The target is a two-component system response regulator from Spirochaetota, possibly a single domain of a larger protein. Its binding site spans a strand, the helices on either side and nearby loops, mixing hydrophobic and charged side chains.

Target sequence: MIRGLIVDDAAIMRLRLREILEPRYEIVAEAGDGNEAIEMYDRYKPDFITLDISMPNTNGMEALEILMQRTPPPRIIIVSAVGQQRLVIKALQGGAKDFVIKPFESPRVLKAVERVMSNGTNPG

The binder is a nanobody, numbered sequentially along its chain rather than by an antibody convention.

Starting sequence: QVQLQESGGGLVQPGGSLRLSCAASGTLVKDNANGWYRQAPGKERELVASISTGGITIYAESVEGRFTISRDNVKNTLYLQMNSLKPEDTAMYYCRDFYYDSWGQGTQVTVSS

Structure prediction before any mutation:
Amino acid sequence: MIRGLIVDDAAIMRLRLREILEPRYEIVAEAGDGNEAIEMYDRYKPDFITLDISMPNTNGMEALEILMQRTPPPRIIIVSAVGQQRLVIKALQGGAKDFVIKPFESPRVLKAVERVMSNGTNPG
Amino acid sequence: QVQLQESGGGLVQPGGSLRLSCAASGTLVKDNANGWYRQAPGKERELVASISTGGITIYAESVEGRFTISRDNVKNTLYLQMNSLKPEDTAMYYCRDFYYDSWGQGTQVTVSS
Repeated sequence: MIRGLIVDDAAIMRLRLREILEPRYEIVAEAGDGNEAIEMYDRYKPDFITLDISMPNTNGMEALEILMQRTPPPRIIIVSAVGQQRLVIKALQGGAKDFVIKPFESPRVLKAVERVMSNGTNPG
Repeated sequence: QVQLQESGGGLVQPGGSLRLSCAASGTLVKDNANGWYRQAPGKERELVASISTGGITIYAESVEGRFTISRDNVKNTLYLQMNSLKPEDTAMYYCRDFYYDSWGQGTQVTVSS
């Protein structure tokens, strides 16, 4: 079973993403900020992360940098608000694999996870 | 494996336009997240445009309003339309597939001043 971590400082957004993803994926943890995201990643070793970088003071970009140094690095999908293109560009340069813009629909989120998890080429 | 080949670069005067192409083989680009990077002499590569799996486009501030990323699923090709070119846009331009972490060889764009 593919295992995911949801990172968003808004509980309603974490609930929304869990509802979208849980029919197909195991959500092993949630995090409300970047420090908690690193802790949950190290504890549960999820296969993918949805990471909201649009909220100030969440240190999501710092968490991305740290997580991308793990071996193997997680596959990170960026979740962002409209108007945050600068942060999304930076996150993609930092190694994120895809992005979705709020408000999002279930098919877009599911498609992003499917593609990120199906396109890996490195044997485990 | 994905192989990427850029073309369409060249010399152009300020204010001019160019359209870059990135032909992909070994995969289909229709639903992948992709991007265009550039690298000027002595600088690091920077991402200037990206298209998500769902088709949403984003741009670096330096090119927003002037550059447009798109893809043609029939030709399996990623494009970058560059308008209102400035000398600062002079660079080697590369396409990248984020899922396979693949790069092309690059195409040179030179905007004469």

All structures and effects on binding are computed, and none has been tested experimentally. Each round is compared with the parent sequence, the best design up to that point.

## Round 1: position 52

The CDR2 swap p.Ser52Arg scores far below the parent sequence. The small serine rests against the target's Phe99, whereas the arginine variant has no reliable modelled placement. A long, charged side chain probably finds too little room here.

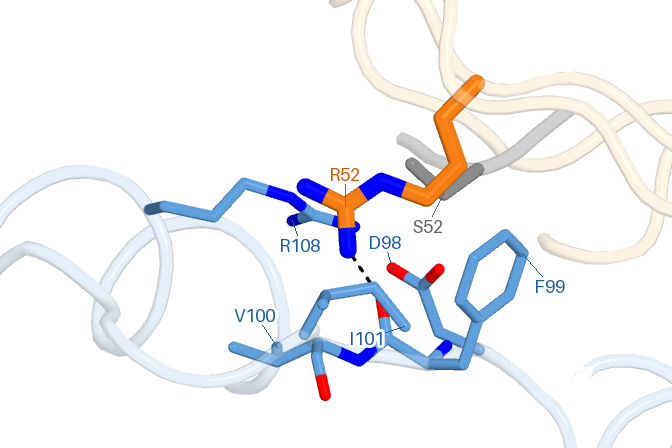
p.Ser52Arg near target Asp98, Phe99 and Arg108, with the old side chain gray, the new one orange and target residues blue. Only one of the repeated predictions is pictured each time, with dashes for its possible hydrogen bonds; the discussion ignores those that don't recur across predictions.

## Round 2: position 99

With p.Tyr99Leu in CDR3, the modelled interface improves greatly. Tyrosine touches the target's Lys97, Arg115, Val116 and Asn119, while leucine keeps only Val116. A compact aliphatic group may suit that valine better than a bulky phenol does, despite making fewer contacts. The swap is carried forward.

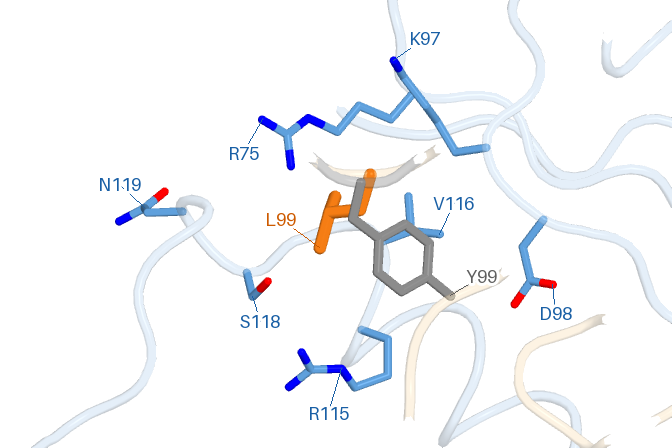
p.Tyr99Leu with target Lys97, Arg115, Val116 and Asn119.

## Round 3: position 52

Introducing p.Ser52Phe in CDR2 is predicted to destabilize the complex severely. In the current parent sequence, serine contacts the target's Phe99 and hydrogen-bonds to its Arg108. Phenylalanine lacks the hydroxyl, and the variant cannot be docked with confidence. Since an uncharged ring fares as poorly as arginine, bulk is a likely problem.

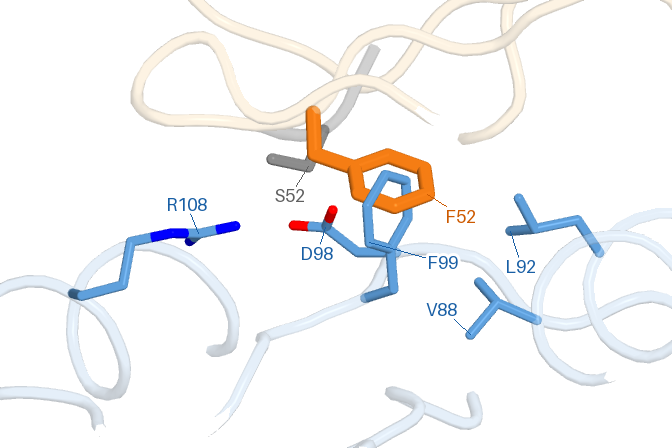
p.Ser52Phe, overlaid on the parent pose, with target Asp98, Phe99 and Arg108.

## Round 4: position 53

The variant carrying p.Thr53Lys in CDR2 is predicted to bind far more weakly. Threonine hydrogen-bonds to the target's Asp98 through both backbone and side chain, and lies against its Lys111 and Arg115. Lysine leaves the binding pose uncertain. Although it could in principle pair with the aspartate, it probably brings too much length and positive charge into basic surroundings.

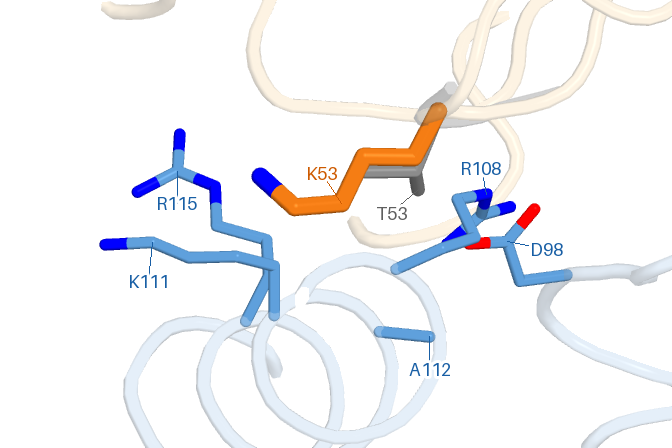
p.Thr53Lys with target Asp98, Arg108, Lys111 and Arg115.

## Round 5: positions 28 and 52

Together, p.Leu28Asn in CDR1 and p.Ser52Pro in CDR2 are expected to reduce affinity sharply. Neither residue at 28 touches the target consistently. Proline retains the contact with target Phe99 but loses the hydrogen bond to Arg108, and that phenylalanine now meets the binder's Ser50 in place of Ile56. Proline may distort the loop, though the two swaps are not separated.

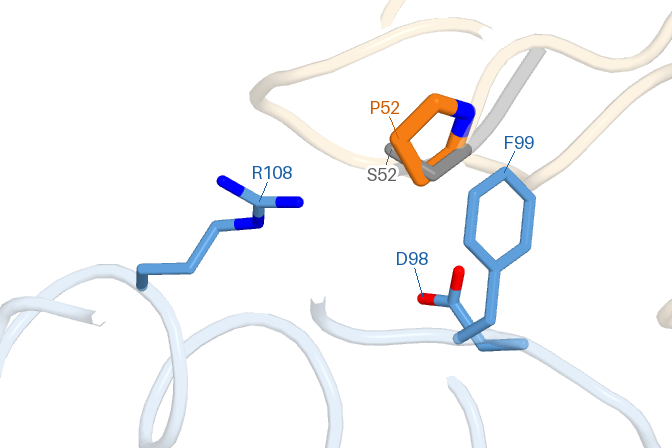
p.Ser52Pro with target Asp98, Phe99 and Arg108.

## Round 6: positions 33 and 50

The pair p.Ala33His in CDR1 and p.Ser50Arg in CDR2 scores far below the parent sequence. Alanine sits against the target's Asp98, and serine just grazes its Leu92 and Phe99. With both enlarged, no dependable pose emerges. Crowding is plausible, but either swap could be responsible.

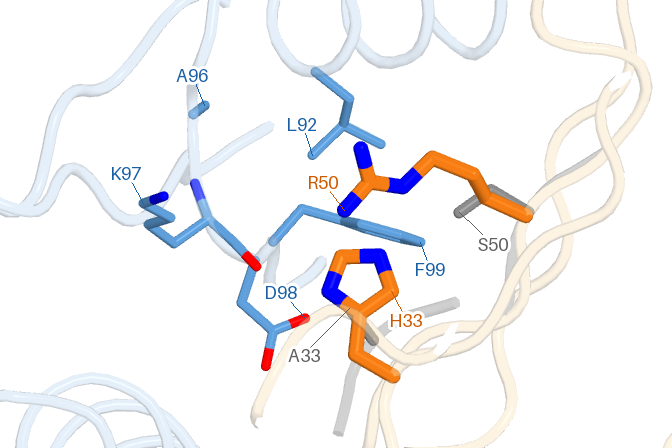
p.Ala33His and p.Ser50Arg with target Leu92, Asp98 and Phe99.

## Round 7: position 98

The modelled interface deteriorates markedly with p.Phe98Trp in CDR3. Phenylalanine lies against the target's Leu92 and Lys97, with a backbone hydrogen bond to the latter. Tryptophan keeps only Leu92, while the binder's Asp31 picks up a contact with target Lys111. The larger indole may push CDR3 out of its close fit.

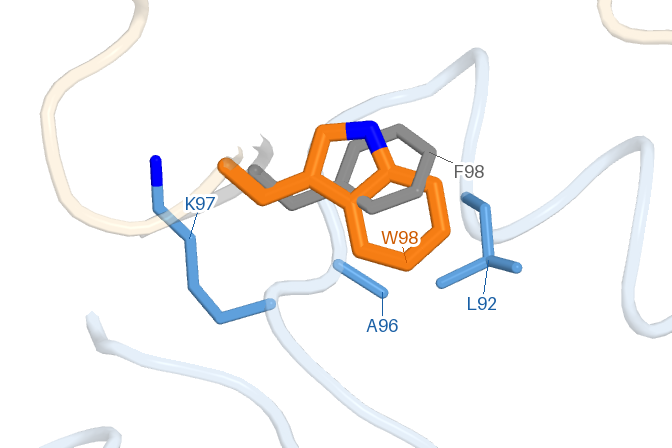
p.Phe98Trp with target Leu92, Ala96 and Lys97.

## Round 8: positions 54 and 56

Two CDR2 swaps, p.Gly54Ser and p.Ile56Asp, are together expected to enhance affinity. Glycine only brushes the target's Arg108, whereas serine rests against it and forms a backbone hydrogen bond. Position 56 trades a hydrophobic contact with target Phe99 for contact with Ile101 and a hydrogen bond to its backbone. An aspartate suits this role because it can accept a bond from an exposed backbone amide.

Elsewhere, the binder's Asp31 gains a backbone bond to target Arg115, and its Ser50 meets target Phe99. Backbone bonds from binder Tyr59 and Phe98 disappear, as does the contact of binder Ile58 with target Ile89. The new polar contacts seem to outweigh these losses, although neither swap can be credited alone. Both enter the parent sequence.

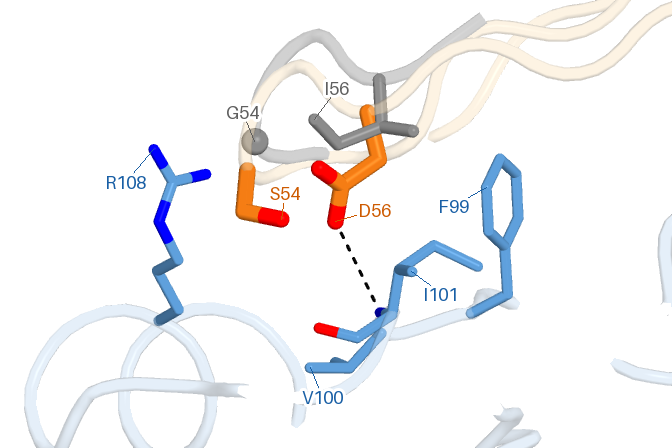
p.Gly54Ser and p.Ile56Asp with target Phe99, Ile101 and Arg108.

## Round 9: positions 33 and 58

Combining p.Ala33Ser in CDR1 with p.Ile58Leu in CDR2 leaves predicted binding about the same. Serine adds hydrogen bonds to the target's Asp98 and the backbone of Lys97. Leucine covers the same target residues as isoleucine: Gln85, Val88 and Phe99. Among other shifts, the binder's Asp56 loses its bond to target Ile101, so gains and losses may cancel. Neither swap is kept.

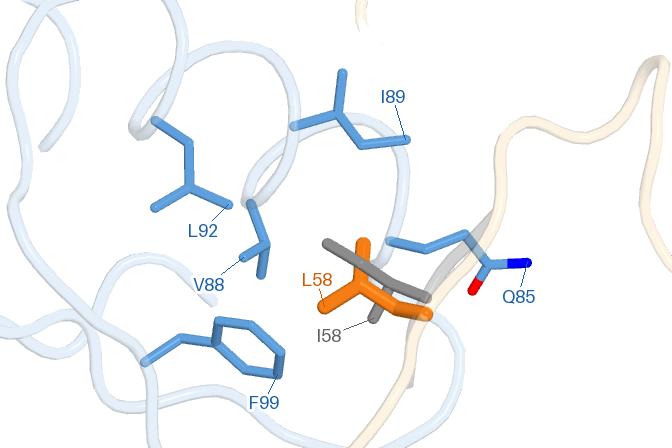
p.Ile58Leu with target Gln85, Val88, Ile89 and Phe99.

## Round 10: positions 32 and 52

A design with p.Asn32Gln in CDR1 and p.Ser52Lys in CDR2 is predicted to bind much more weakly. The original asparagine has only a glancing contact with target Arg115, and the serine sits against target Phe99. The variant has no trustworthy pose. Lysine fits the pattern of poorly tolerated replacements at 52, though glutamine may contribute.

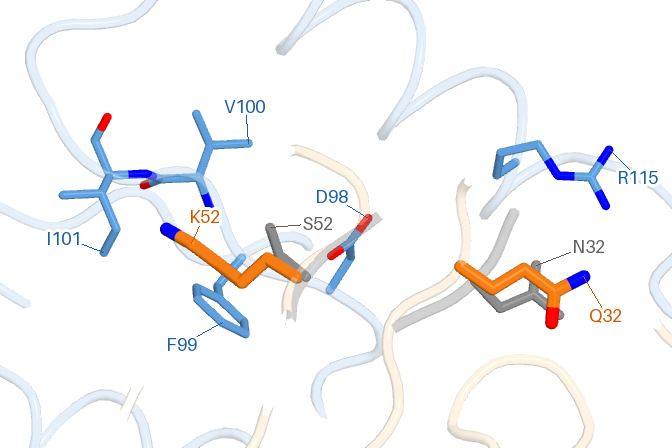
p.Asn32Gln and p.Ser52Lys, overlaid on the parent pose, with target Asp98, Phe99 and Arg115.

## Round 11: positions 29 and 56

The swaps p.Val29Ile in CDR1 and p.Asp56Gly in CDR2 are jointly predicted to destabilize the complex. Position 29 makes no lasting target contact in either form. Glycine gives up the aspartate's contact and hydrogen bond with target Ile101 and merely skims Phe99. That loss is the likelier cause, even though the binder's Ile58 and Phe98 recover earlier contacts.

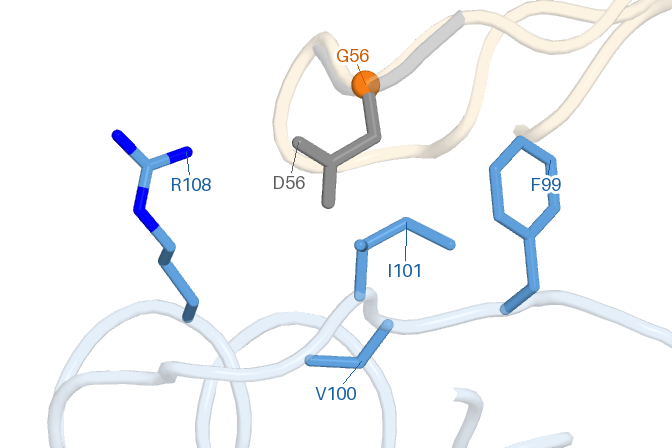
p.Asp56Gly with target Phe99, Ile101 and Arg108.

## Round 12: position 33

On its own, the CDR1 swap p.Ala33Ser scores level with the parent sequence. Serine again keeps alanine's contact with target Asp98 and adds hydrogen bonds to that residue and the backbone of Lys97. These bonds may only repay the cost of stripping water from the polar groups. Alanine stays.

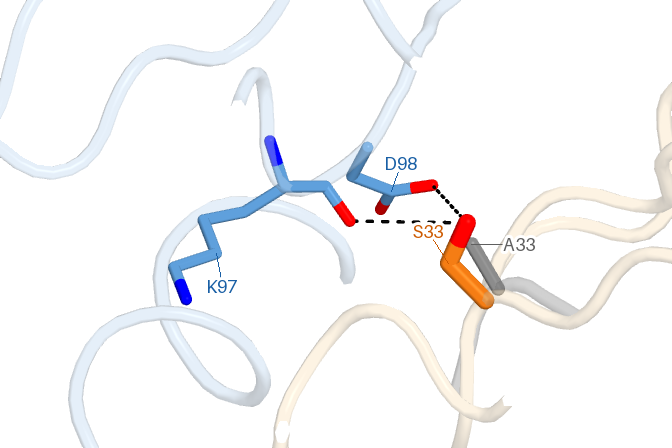
p.Ala33Ser with target Lys97 and Asp98.

## Round 13: position 58

The CDR2 swap p.Ile58His is expected to reduce affinity substantially. Histidine retains the target's Gln85, Val88 and Phe99 and also reaches Ile89 and Ile101. However, the binder's Ser54 and Asp56 lose their hydrogen bonds to target Arg108 and Ile101. A polar ring probably suits this largely hydrophobic patch poorly and may displace the loop.

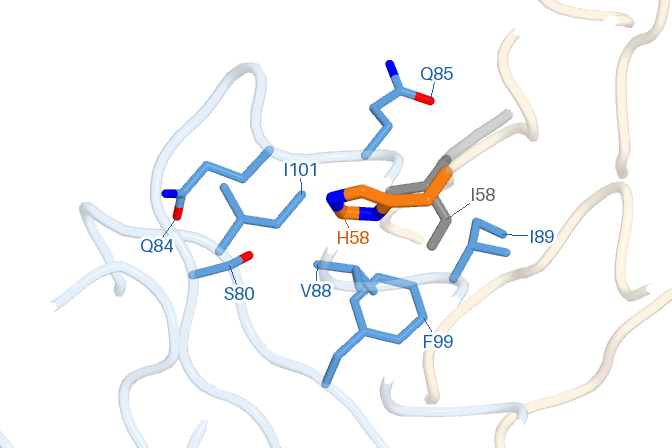
p.Ile58His with target Gln85, Val88, Ile89, Phe99 and Ile101.

## Round 14: positions 51 and 99

With p.Ile51Arg in CDR2 and p.Leu99Ile in CDR3, the modelled interface is essentially as good as before. Either residue at 51 makes only marginal contact with target Phe99, which may explain why arginine is tolerated. Isoleucine at 99 keeps the contact with target Val116 and adds Lys97, consistent with a preference for a medium aliphatic side chain. The parent sequence is retained.

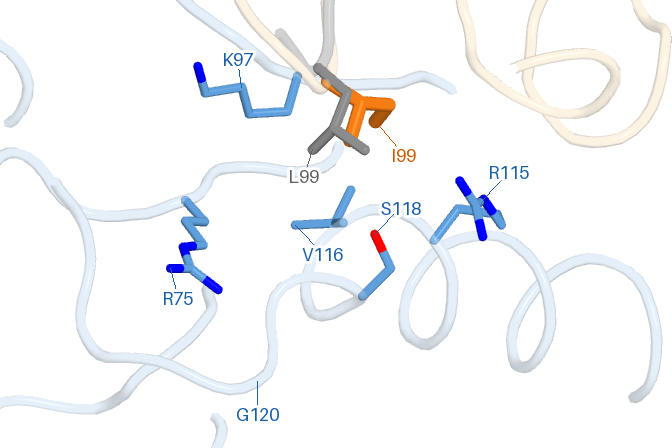
p.Leu99Ile with target Lys97, Arg115 and Val116.

## Round 15: position 58

The design bearing p.Ile58Thr in CDR2 scores below the parent sequence. Threonine still touches the target's Gln85, Val88 and Phe99, but offers less nonpolar surface. As with histidine, the hydrogen bonds from binder Ser54 and Asp56 vanish, while binder Tyr59 regains its backbone bond to target Gln85. Both polar replacements fare worse than leucine, suggesting that this position needs hydrophobicity.

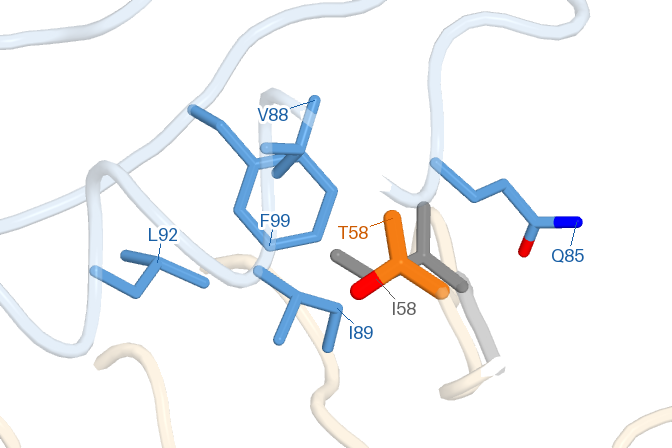
p.Ile58Thr with target Gln85, Val88, Ile89 and Phe99.

## Round 16: position 50

The CDR2 swap p.Ser50Leu is predicted to weaken binding greatly. Serine contacts the target's Phe99, and leucine extends to Ile89 and Leu92 as well. Meanwhile, the binder's framework Leu47 loses its contacts with target Leu92 and Gln93, including a backbone hydrogen bond to the glutamine. The added bulk appears to displace an existing anchor, which could also apply to the earlier arginine.

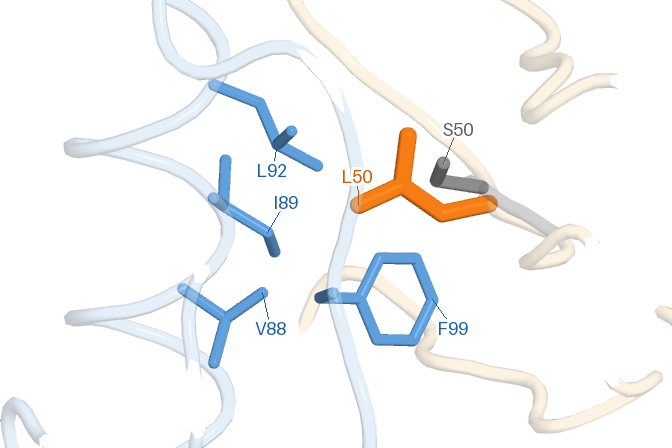
p.Ser50Leu with target Val88, Ile89, Leu92 and Phe99.

## What the target favors

The best design overall comes from round 8 and carries p.Gly54Ser, p.Ile56Asp and p.Tyr99Leu. It scores far above the starting sequence, and its interface is modelled with confidence.

Final sequence: QVQLQESGGGLVQPGGSLRLSCAASGTLVKDNANGWYRQAPGKERELVASISTSGDTIYAESVEGRFTISRDNVKNTLYLQMNSLKPEDTAMYYCRDFLYDSWGQGTQVTVSS

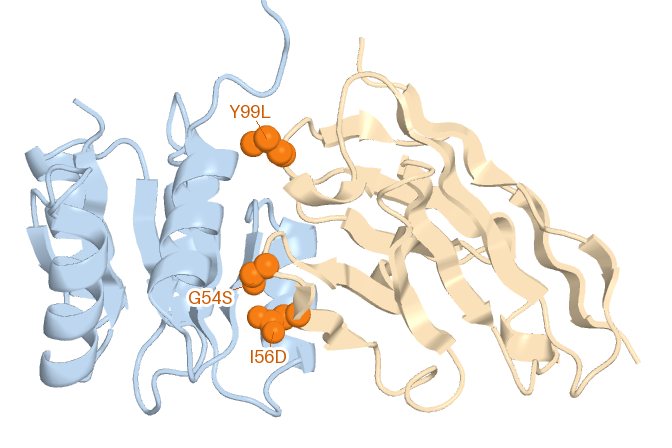
The final complex, with the target pale blue, the binder pale orange and side chains that differ from the start as orange spheres.

The predictions favor closely fitted hydrophobic side chains over the target's nonpolar surface. Binder Leu47 covers target Ile89 and Leu92, and binder Phe98 meets Leu92 and Lys97. Position 58 takes isoleucine or leucine against target Val88 and Phe99, and position 99 takes either against target Val116.

Along the target's strand and the adjoining basic helix, the models favor short polar residues. Binder Ser50 and Ser52 sit against target Phe99, and Thr53 bonds to target Asp98. The binder's Ser54 and Asp56, favored as a pair, engage target Arg108 and the Ile101 backbone. Position 33 accepts alanine or serine.

The predictions argue against bulk at binder positions 50 and 52, lysine at 53, polar residues at 58, tryptophan at 98 and tyrosine at 99. Proline at 52 and glycine at 56 also look unfavorable, though each is tried only alongside another swap. Extra contacts alone do not bring a predicted gain, especially when they displace those of neighboring residues.